The target is a TnsD family Tn7-like transposition protein from Pseudomonas.

Target sequence: MWLYRNDPQWLKARLGKTPGRKEHRRPDNPFAELDSFLAEKIVVCASSIRSRPGKPVRVCKTRIGRELDALSRFEKQLDRLPMCAQALDAVCESVEDFHRRRLAWATEKLVGLKLPFSRSALYRIASIRPPIPGDNE

Starting nanobody, numbered sequentially along the chain: EVQLVESGGGLVQTGGSLRLSCTASGSMSTFEVMGWYRQVPGTQYELVAGITATGFINYEDSVKGRFTISRDNAKNTLYLQMNSLKPEDTGMYYCAGIDVERNLDSWGQGTQVTVSS

Predicted starting complex, target first:
């Protein structure tokens, strides 16, 4: 529900409302232009992944990093890219949210293809592992 | 365990109508998909209608336009409105669903629908 926005204004509003002030951030950050530019590409990339037809693909740092050819920056230089860090935090899915998207997609496949309503079929279509009984924390 | 209990079956003449109900013993809101199956004894189960939690609906071809599936989470009930009934619609009708949060799939005991010619 709260992730229906995928425009720069939504990201800018979120970054402007980021809690806590980084006491060590300097006005002359040499990565400031790259940080701002790349943060916008992160949001566009995430929106692109979510809107792809077919089996949902997880919106995560690794996927976005590979698609933007920026994975090394996200893995090694993120502390110098605060707008990118905030953008990734805002758009990336938890495993639970990703599985929920996969399962929703899989239920439509199950119904549309008139397949038997079984958990094993659902999880096979979704290509995710079902929870193991008694594996709850 | 969530139990599914069907009701509303019976004997009806060709061209008549029935409304089947399926009531869940627990909250139905966690079912990711629900639907109605039917079977004449000795044959395979046939999916009559299915509905997902997102509202995607599909029907078996021979009932399309005549049957309507709907879901009322507030009343914890799944419905199948069956209009323009034909003798070939005769069978035992089962409510079924998959509940991902509860890690289970459920089937009811069935309700008989008999359509006389």
């Amino acid at each position: 529900m709260w992730l229906y926005r995928n425009d720069p204004q939504w990201l800018k509003a979120r970054l402007g409302k980021t809690p806590g002030r980084k006491e060590h951030r300097r006005p002359d950050n040499p990565f400031a232009e790259l940080d701002s530019f790349l943060a916008e590409k992160i949001v566009v990339c995430a929106s692109s992944i979510r809107s792809r037809p077919g089996k949902p693909v997880r919106v995560c740092k690794t996927r976005i990093g590979r698609e933007l050819d920026a994975l090394s920056r996200f893995e090694k230089q993120l502390d110098r890219l605060p707008m990118c860090a905030q953008a990734l935090d805002a758009v990336c899915e938890s495993v639970e949210d990703f599985h929920r998207r996969r399962l929703a997609w899989a239920t439509e496949k199950l119904v549309g293809l008139k397949l038997p309503f079984s958990r094993s079929a659902l999880y096979r279509i979704a290509s995710i592992r079902p929870p193991i009984p008694g594996d709850n924390e | 365990e969530v139990q599914l209990v069907e009701s509303g079956g019976g004997l009806v003449q060709t061209g008549g109508s029935l409304r089947l109900s399926c009531t869940a013993s627990g909250s139905m809101s966690t079912f990711e998909v629900m639907g109605w199956y039917r079977q004449v004894p000795g044959t395979q189960y046939e999916l009559v209608a299915g509905i997902t939690a997102t509202g995607f609906i599909n029907y078996e071809d021979s009932v399309k336009g005549r049957f309507t599936i709907s879901r009322d989470n507030a009343k914890n009930t799944l419905y199948l409105q069956m209009n323009s009934l034909k003798p070939e619609d005769t069978g035992m009708y089962y409510c079924a669903g998959i509940d991902v949060e509860r890690n289970l799939d459920s089937w009811g005991q069935g309700t008989q629908v008999t359509v006389s010619s």

None of these binders has been made or assayed, so every structure and binding effect is a computed prediction.

## Round 1: positions 54, 56 and 105

Swapping T to V at position 54, F to I at 56 and D to V at 105 is predicted to make binding much looser. In CDR2, T54 hydrogen-bonds to target E108, and F56 lies against target E108, V111 and G112. In CDR3, D105 rests on target S118 and R119. The swaps remove a hydroxyl, a ring and a charge together, and no reliable binding arrangement emerges, so blame cannot be assigned.

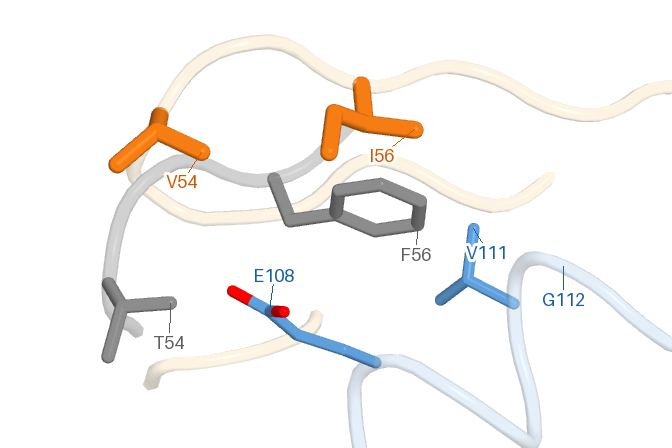
F to I at 56 and T to V at 54 near target E108, V111 and G112, with old side chains gray, new ones orange and target residues blue. Here and below, any dashes link polar atoms that lie close in one sampled model; a bond that most other predictions lack is treated as absent in the text.

## Round 2: position 105

D to I at position 105 is likely to be very detrimental to binding. The model can no longer place the binder with confidence. Aspartate offers a negative charge beside the positive target R119, and an oily isoleucine presumably makes a poor partner there.

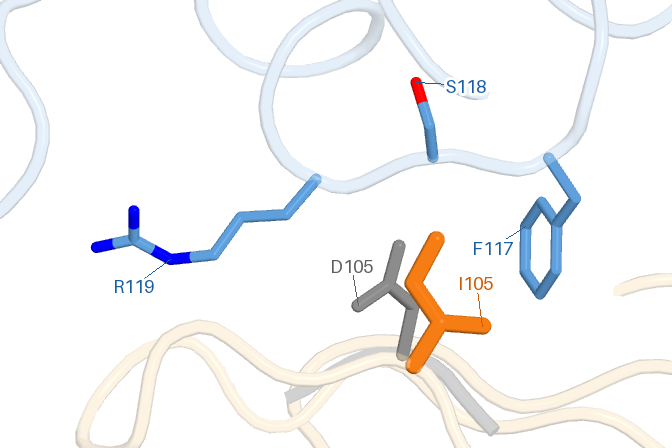
D to I at 105, with target F117, S118 and R119.

## Round 3: positions 50, 52 and 104

Together, G to V at position 50, T to S at 52 and L to D at 104 strongly destabilize the modelled complex. T52 sits against target T107, E108 and V111, while G50 only grazes target V111 and F117, and L104 grazes target R119. With no dependable structure for the variant, the contacts cannot identify the harmful swap.

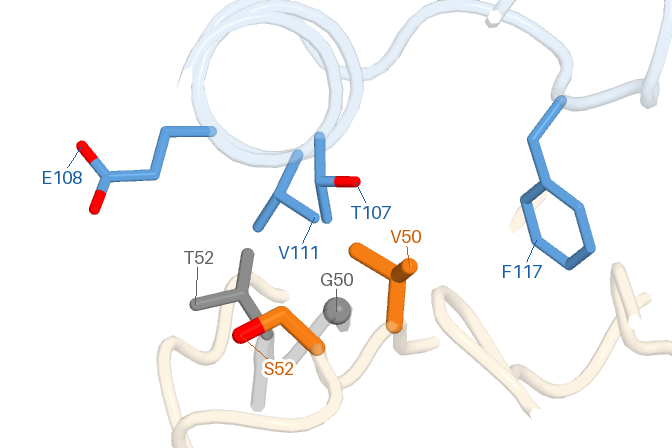
T to S at 52 and G to V at 50, with target T107, E108, V111 and F117.

## Round 4: position 58

The form with N to D at position 58 is predicted to perform better than the starting design, and it becomes the current lead. N58 hydrogen-bonds to the backbone of target V111 and G112. D58 trades those bonds for a salt bridge with target K114, displacing binder D61 as that lysine's partner. Binder Y37 also gains a hydrogen bond to the backbone of target L115, and binder N103 bonds to target R119 through its own backbone. The benefit may come from this wider adjustment as well as the new charge pair.

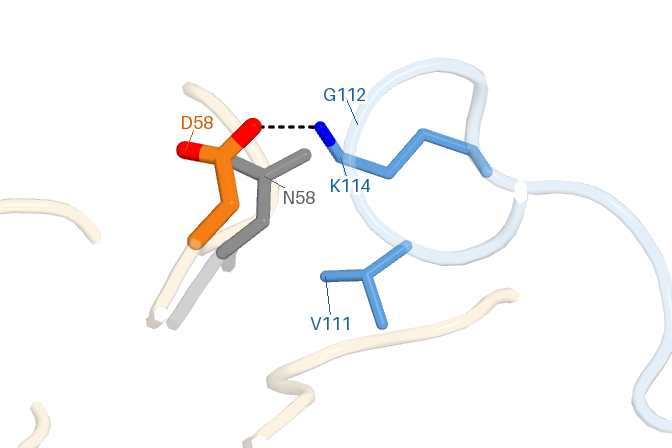
N to D at 58, with target V111, G112 and K114.

## Round 5: positions 35, 59 and 98

The computed effect of G to A at position 35, Y to W at 59 and I to P at 98 is severely detrimental. In the current lead, G35 skims target F117, the backbone of Y59 bonds to target K114, and I98 nestles among target F117, S118, R119 and L122. The variant finds no settled fit. Proline could distort CDR3, but the other two swaps remain suspects.

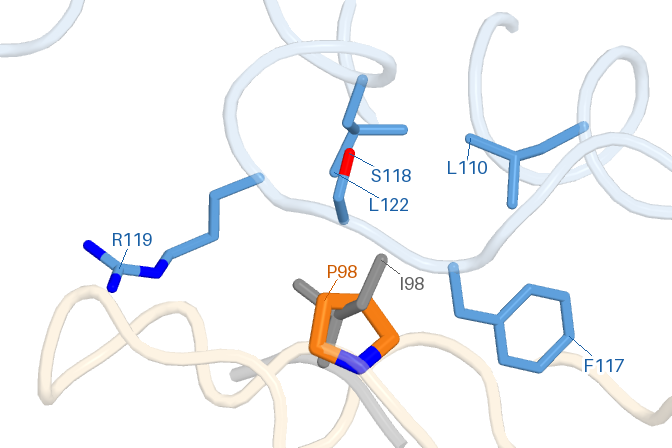
I to P at 98, laid onto the earlier design's pose, with target L110, F117, S118, R119 and L122.

## Round 6: positions 34, 58 and 98

With M to S at position 34, D to E at 58 and I to F at 98, engagement with the target likely fades sharply. M34 has little contact with target F117. Glutamate keeps the charge that pairs with target K114 but lengthens its reach, and phenylalanine may crowd the space that I98 fills beside target F117 and L122. These remain guesses, since the variant's placement is uncertain.

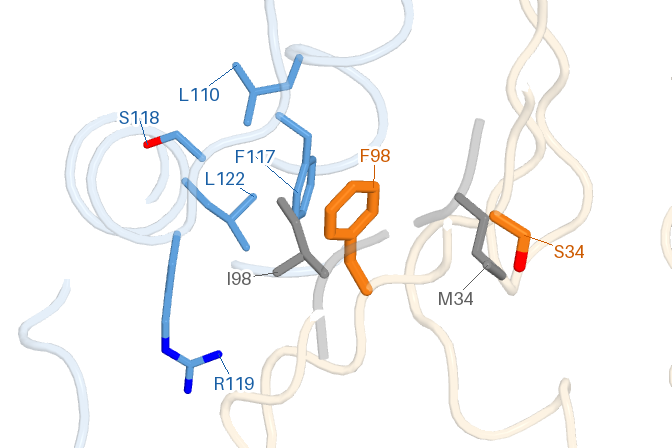
I to F at 98 and M to S at 34, with target L110, F117, S118, R119 and L122.

## Round 7: position 96

With A to V at position 96, the binder is expected to hold the target about as tightly as the current lead, which stays. Alanine hardly reaches target F117, whereas valine packs against it. However, binder Y37 loses its bond to the backbone of target L115, so gain and loss may cancel.

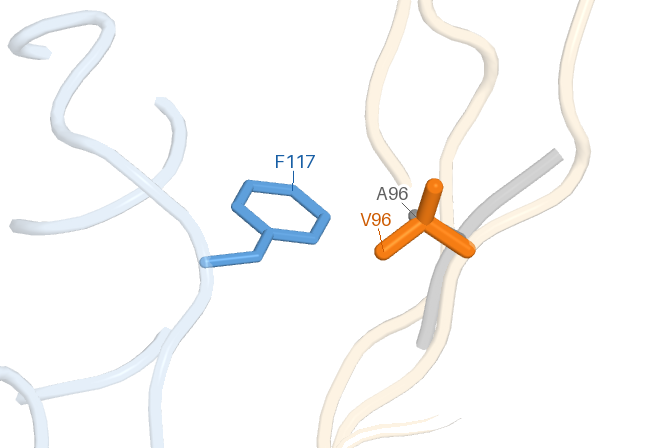
A to V at 96, beside target F117.

## Round 8: positions 32, 34 and 52

Combining E to N at position 32, M to L at 34 and T to A at 52 is likely beneficial for binding, and all three swaps enter the current lead. Positions 32 and 34 in CDR1 remain marginal contacts with target T107 and F117, respectively. A52 keeps threonine's contact with target T107 but gives up target E108. Binder T54 now packs against target A104 and E108, while binder V33 leaves target T107. A smaller residue at 52 may let CDR2 settle differently on the target helix, though no swap can be credited alone.

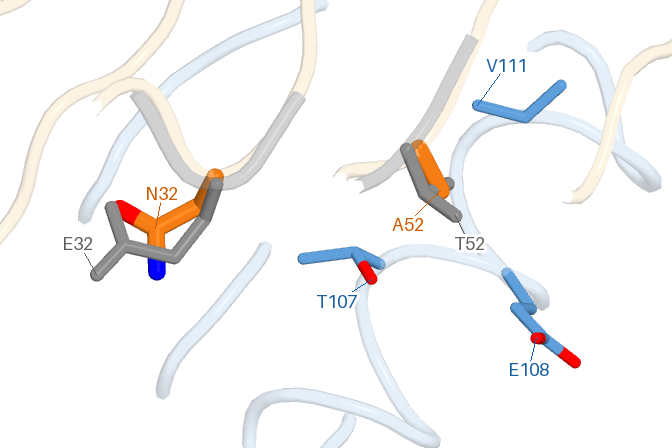
T to A at 52 and E to N at 32, with target T107, E108 and V111.

## Round 9: position 35

G to Q at position 35 greatly destabilizes the predicted complex. Glycine, which has no side chain, lies just within reach of target F117, and with glutamine no convincing docked structure forms. Space here is probably scarce, which would also fit the setback involving alanine in round 5.

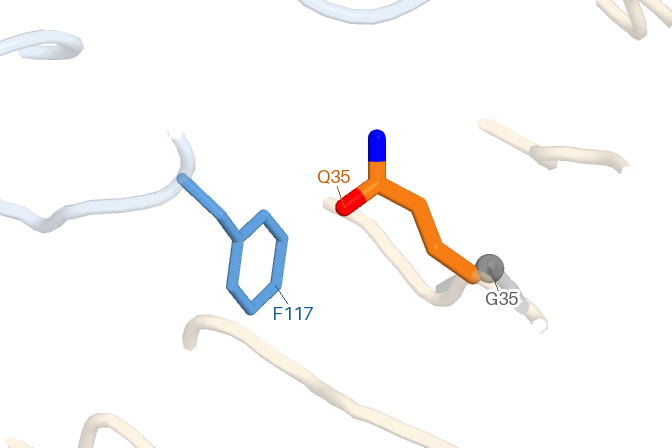
G to Q at 35, beside target F117.

## Round 10: position 57

The form with I to M at position 57 is predicted to perform on a par with the current lead and is not kept. Both residues only brush target V111, so this hydrophobic exchange appears to lie outside the working interface.

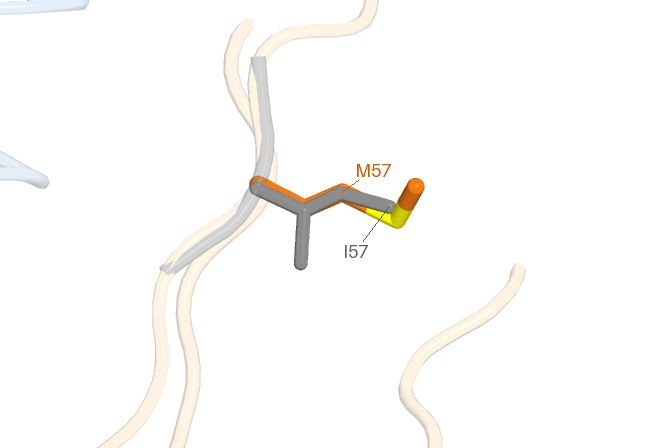
I to M at 57, with no target residue close enough to draw.

## Round 11: positions 34, 50 and 97

The modelled effect of L to P at position 34, G to A at 50 and G to L at 97 is a steep loss of binding. All three original residues lightly touch target F117, and G50 also borders target V111. The variant has no trustworthy bound structure. Proline in a strand or bulk replacing glycine could disturb the nanobody itself, but such slight contacts do not settle the cause.

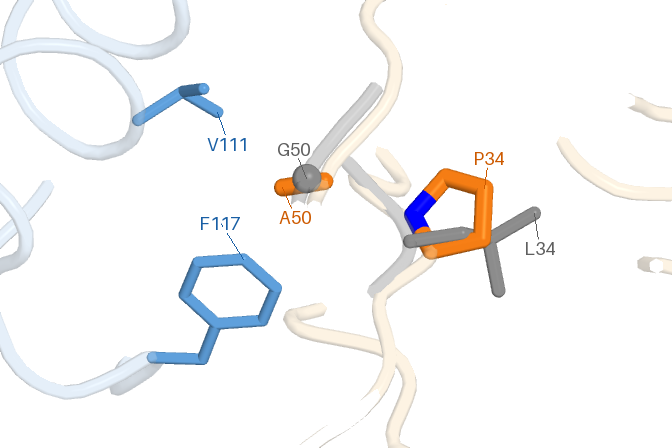
G to A at 50 and L to P at 34, laid onto the earlier design's pose, with target V111 and F117.

## Round 12: position 50

With G to P at position 50, engagement likely remains steady, and the current lead stands. Proline turns glycine's faint contacts with target V111 and F117 into real packing. Binder N32, V33 and D58 gain contacts with target L122, T107 and V111, respectively, while binder L47, T54 and D105 lose those with target K114, A104 and S118. Position 50 evidently has some room, so added bulk there need not explain rounds 3 and 11.

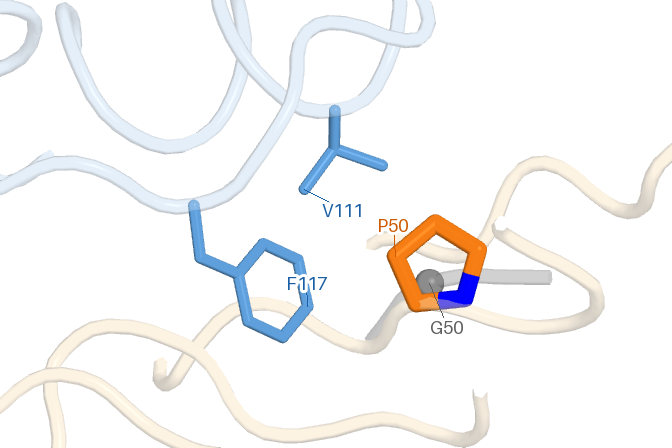
G to P at 50, with target V111 and F117.

## Round 13: position 59

Y to F at position 59 is predicted to leave binding about as tight as in the current lead, and is not adopted. The hydrogen bond to target K114 comes from the binder's backbone, so it survives removal of the tyrosine hydroxyl.

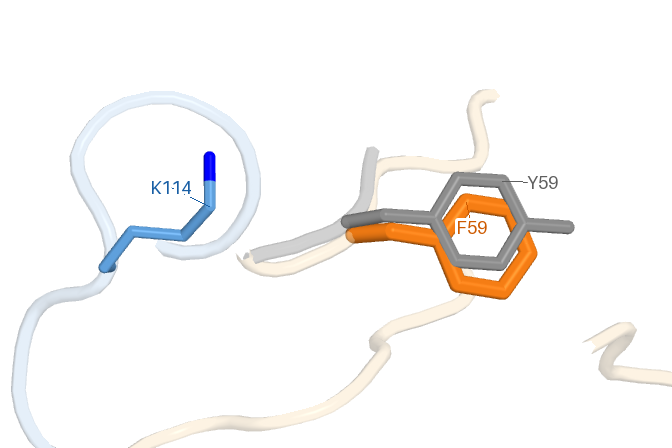
Y to F at 59, beside target K114.

## Round 14: positions 56, 104 and 105

F to I at position 56, L to I at 104 and D to P at 105 are together likely to be highly detrimental. In the current lead, F56 covers target E108, V111 and G112, and L104 is peripheral. D105 forms both a salt bridge with target R119 and a hydrogen bond to its backbone, neither of which proline can supply. The variant cannot be docked reliably, consistent with round 2, although the other swaps may contribute.

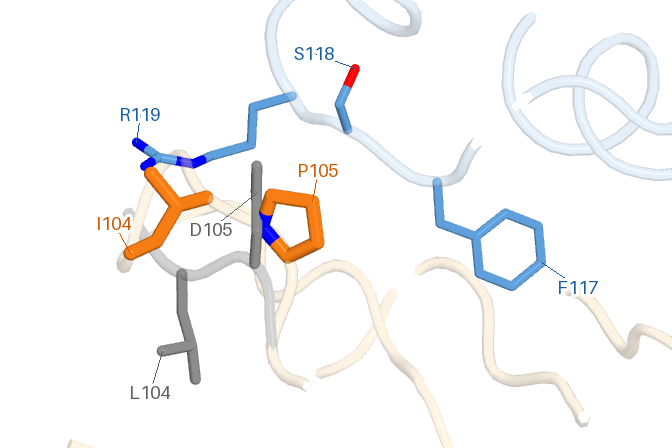
D to P at 105 and L to I at 104, laid onto the earlier design's pose, with target F117, S118 and R119.

## Round 15: position 51

I to L at position 51 leaves the computed stability of the complex essentially unchanged, so the current lead keeps isoleucine. Either isomer makes only glancing contact with target V111, which probably explains the indifference.

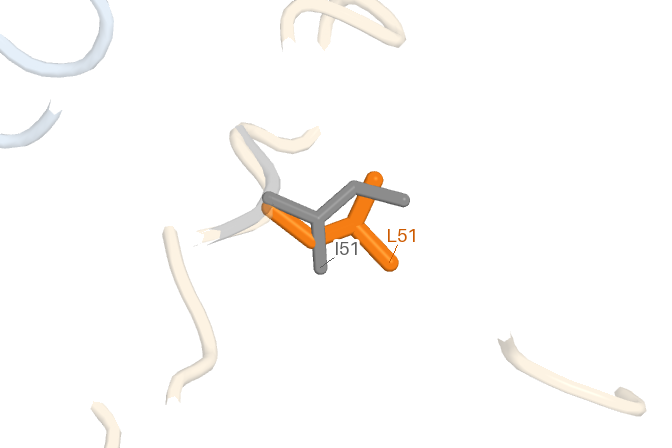
I to L at 51, with no target residue near enough to draw.

## Round 16: position 56

The form with F to S at position 56 is predicted to perform far worse than the current lead. Serine gains a hydrogen bond to target E108 but abandons the ring's packing on target E108, V111 and G112. Binder T54 also loses contact with target A104. One polar bond apparently cannot replace a broad, flat surface lying on the helix.

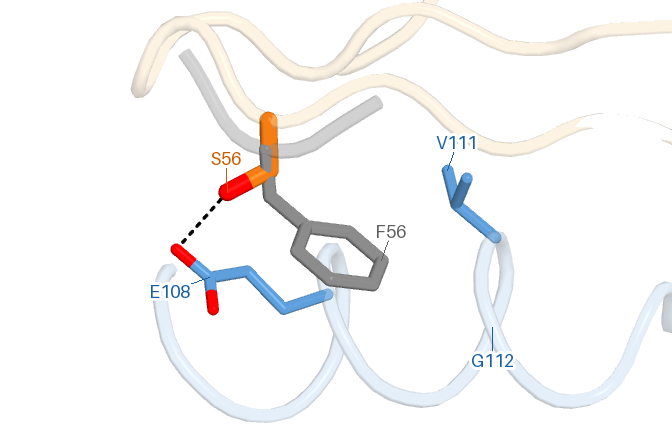
F to S at 56, with target E108, V111 and G112.

## Round 17: positions 34, 56 and 104

The expected effect of L to S at position 34, F to Q at 56 and L to D at 104 is strongly unfavorable. No credible binding mode is found. Losing the ring over target V111 and G112 may be enough, given round 16. The leucines scarcely meet target F117 and R119, but polar replacements could also unsettle the binder's own packing.

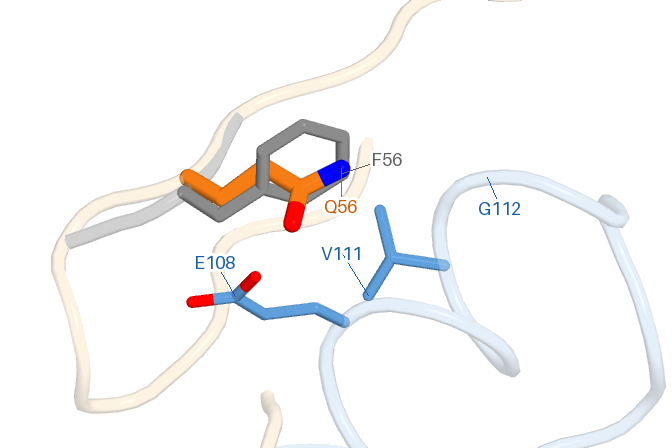
F to Q at 56, with target E108, V111 and G112.

## Round 18: positions 30, 54 and 58

With T to S at position 30, T to S at 54 and D to N at 58, engagement likely holds level, and the current lead is retained. Position 30 makes no lasting target contact. S54 keeps the hydrogen bond to target E108 but loses threonine's packing. N58 again bonds to the backbone of target V111 and G112, and binder D61 resumes the salt bridge with target K114. Binder V33 regains target T107, while binder K64 comes near the like-charged target K114. The advantage of D58 may therefore depend on its surroundings, or be offset here by the other swaps.

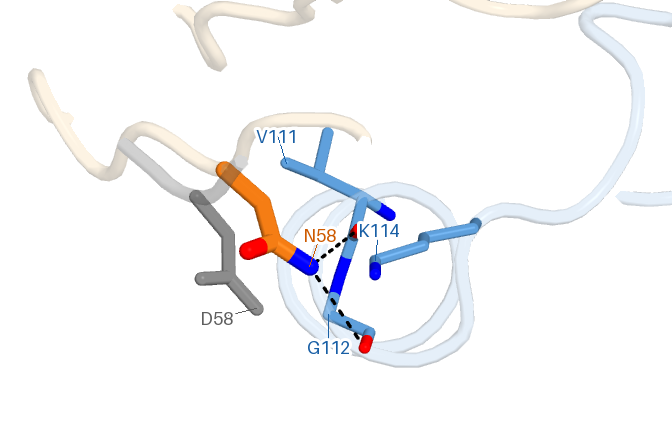
D to N at 58, with target V111, G112 and K114.

## What this target wants

The best design overall comes from round 8: EVQLVESGGGLVQTGGSLRLSCTASGSMSTFNVLGWYRQVPGTQYELVAGIAATGFIDYEDSVKGRFTISRDNAKNTLYLQMNSLKPEDTGMYYCAGIDVERNLDSWGQGTQVTVSS

It carries E to N at position 32, M to L at 34, T to A at 52 and N to D at 58. It is predicted to bind far better than the starting nanobody, with moderate confidence in the modelled interface.

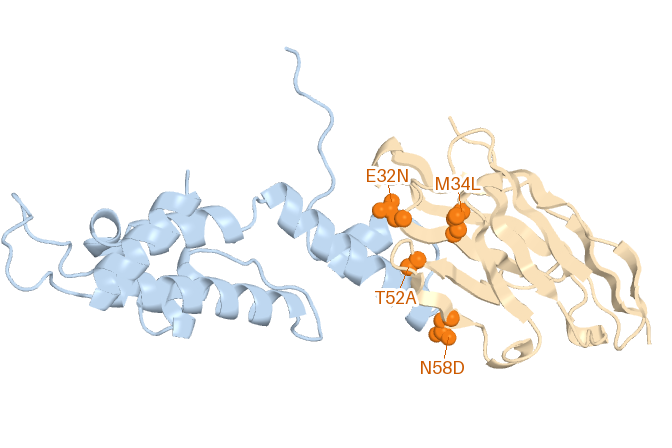
The whole final complex, with the target pale blue, the binder pale orange and side chains that differ from the start as orange spheres.

The predictions favor hydrophobic cover for target F117, supplied by binder V33, Y37, L47 and I98, with Y37 also bonding to its backbone and binder V100 reaching target Y123. Along the target helix, they favor an aromatic ring at binder position 56 and a hydroxyl at 54 for target E108. Alanine at 52 suits target T107, though it is supported only in combination.

They also favor acidic partners for two positive target residues: binder D105 for R119, and binder D58 for K114, where D61 can stand in. The clearest things to avoid are a small polar residue at 56, a hydrophobic one at 105 and a long side chain at 35. Replacing I98 is suspect, but is never tried alone. Conservative swaps at 51, 57 and 59, and extra packing from 50 or 96, bring no predicted gain.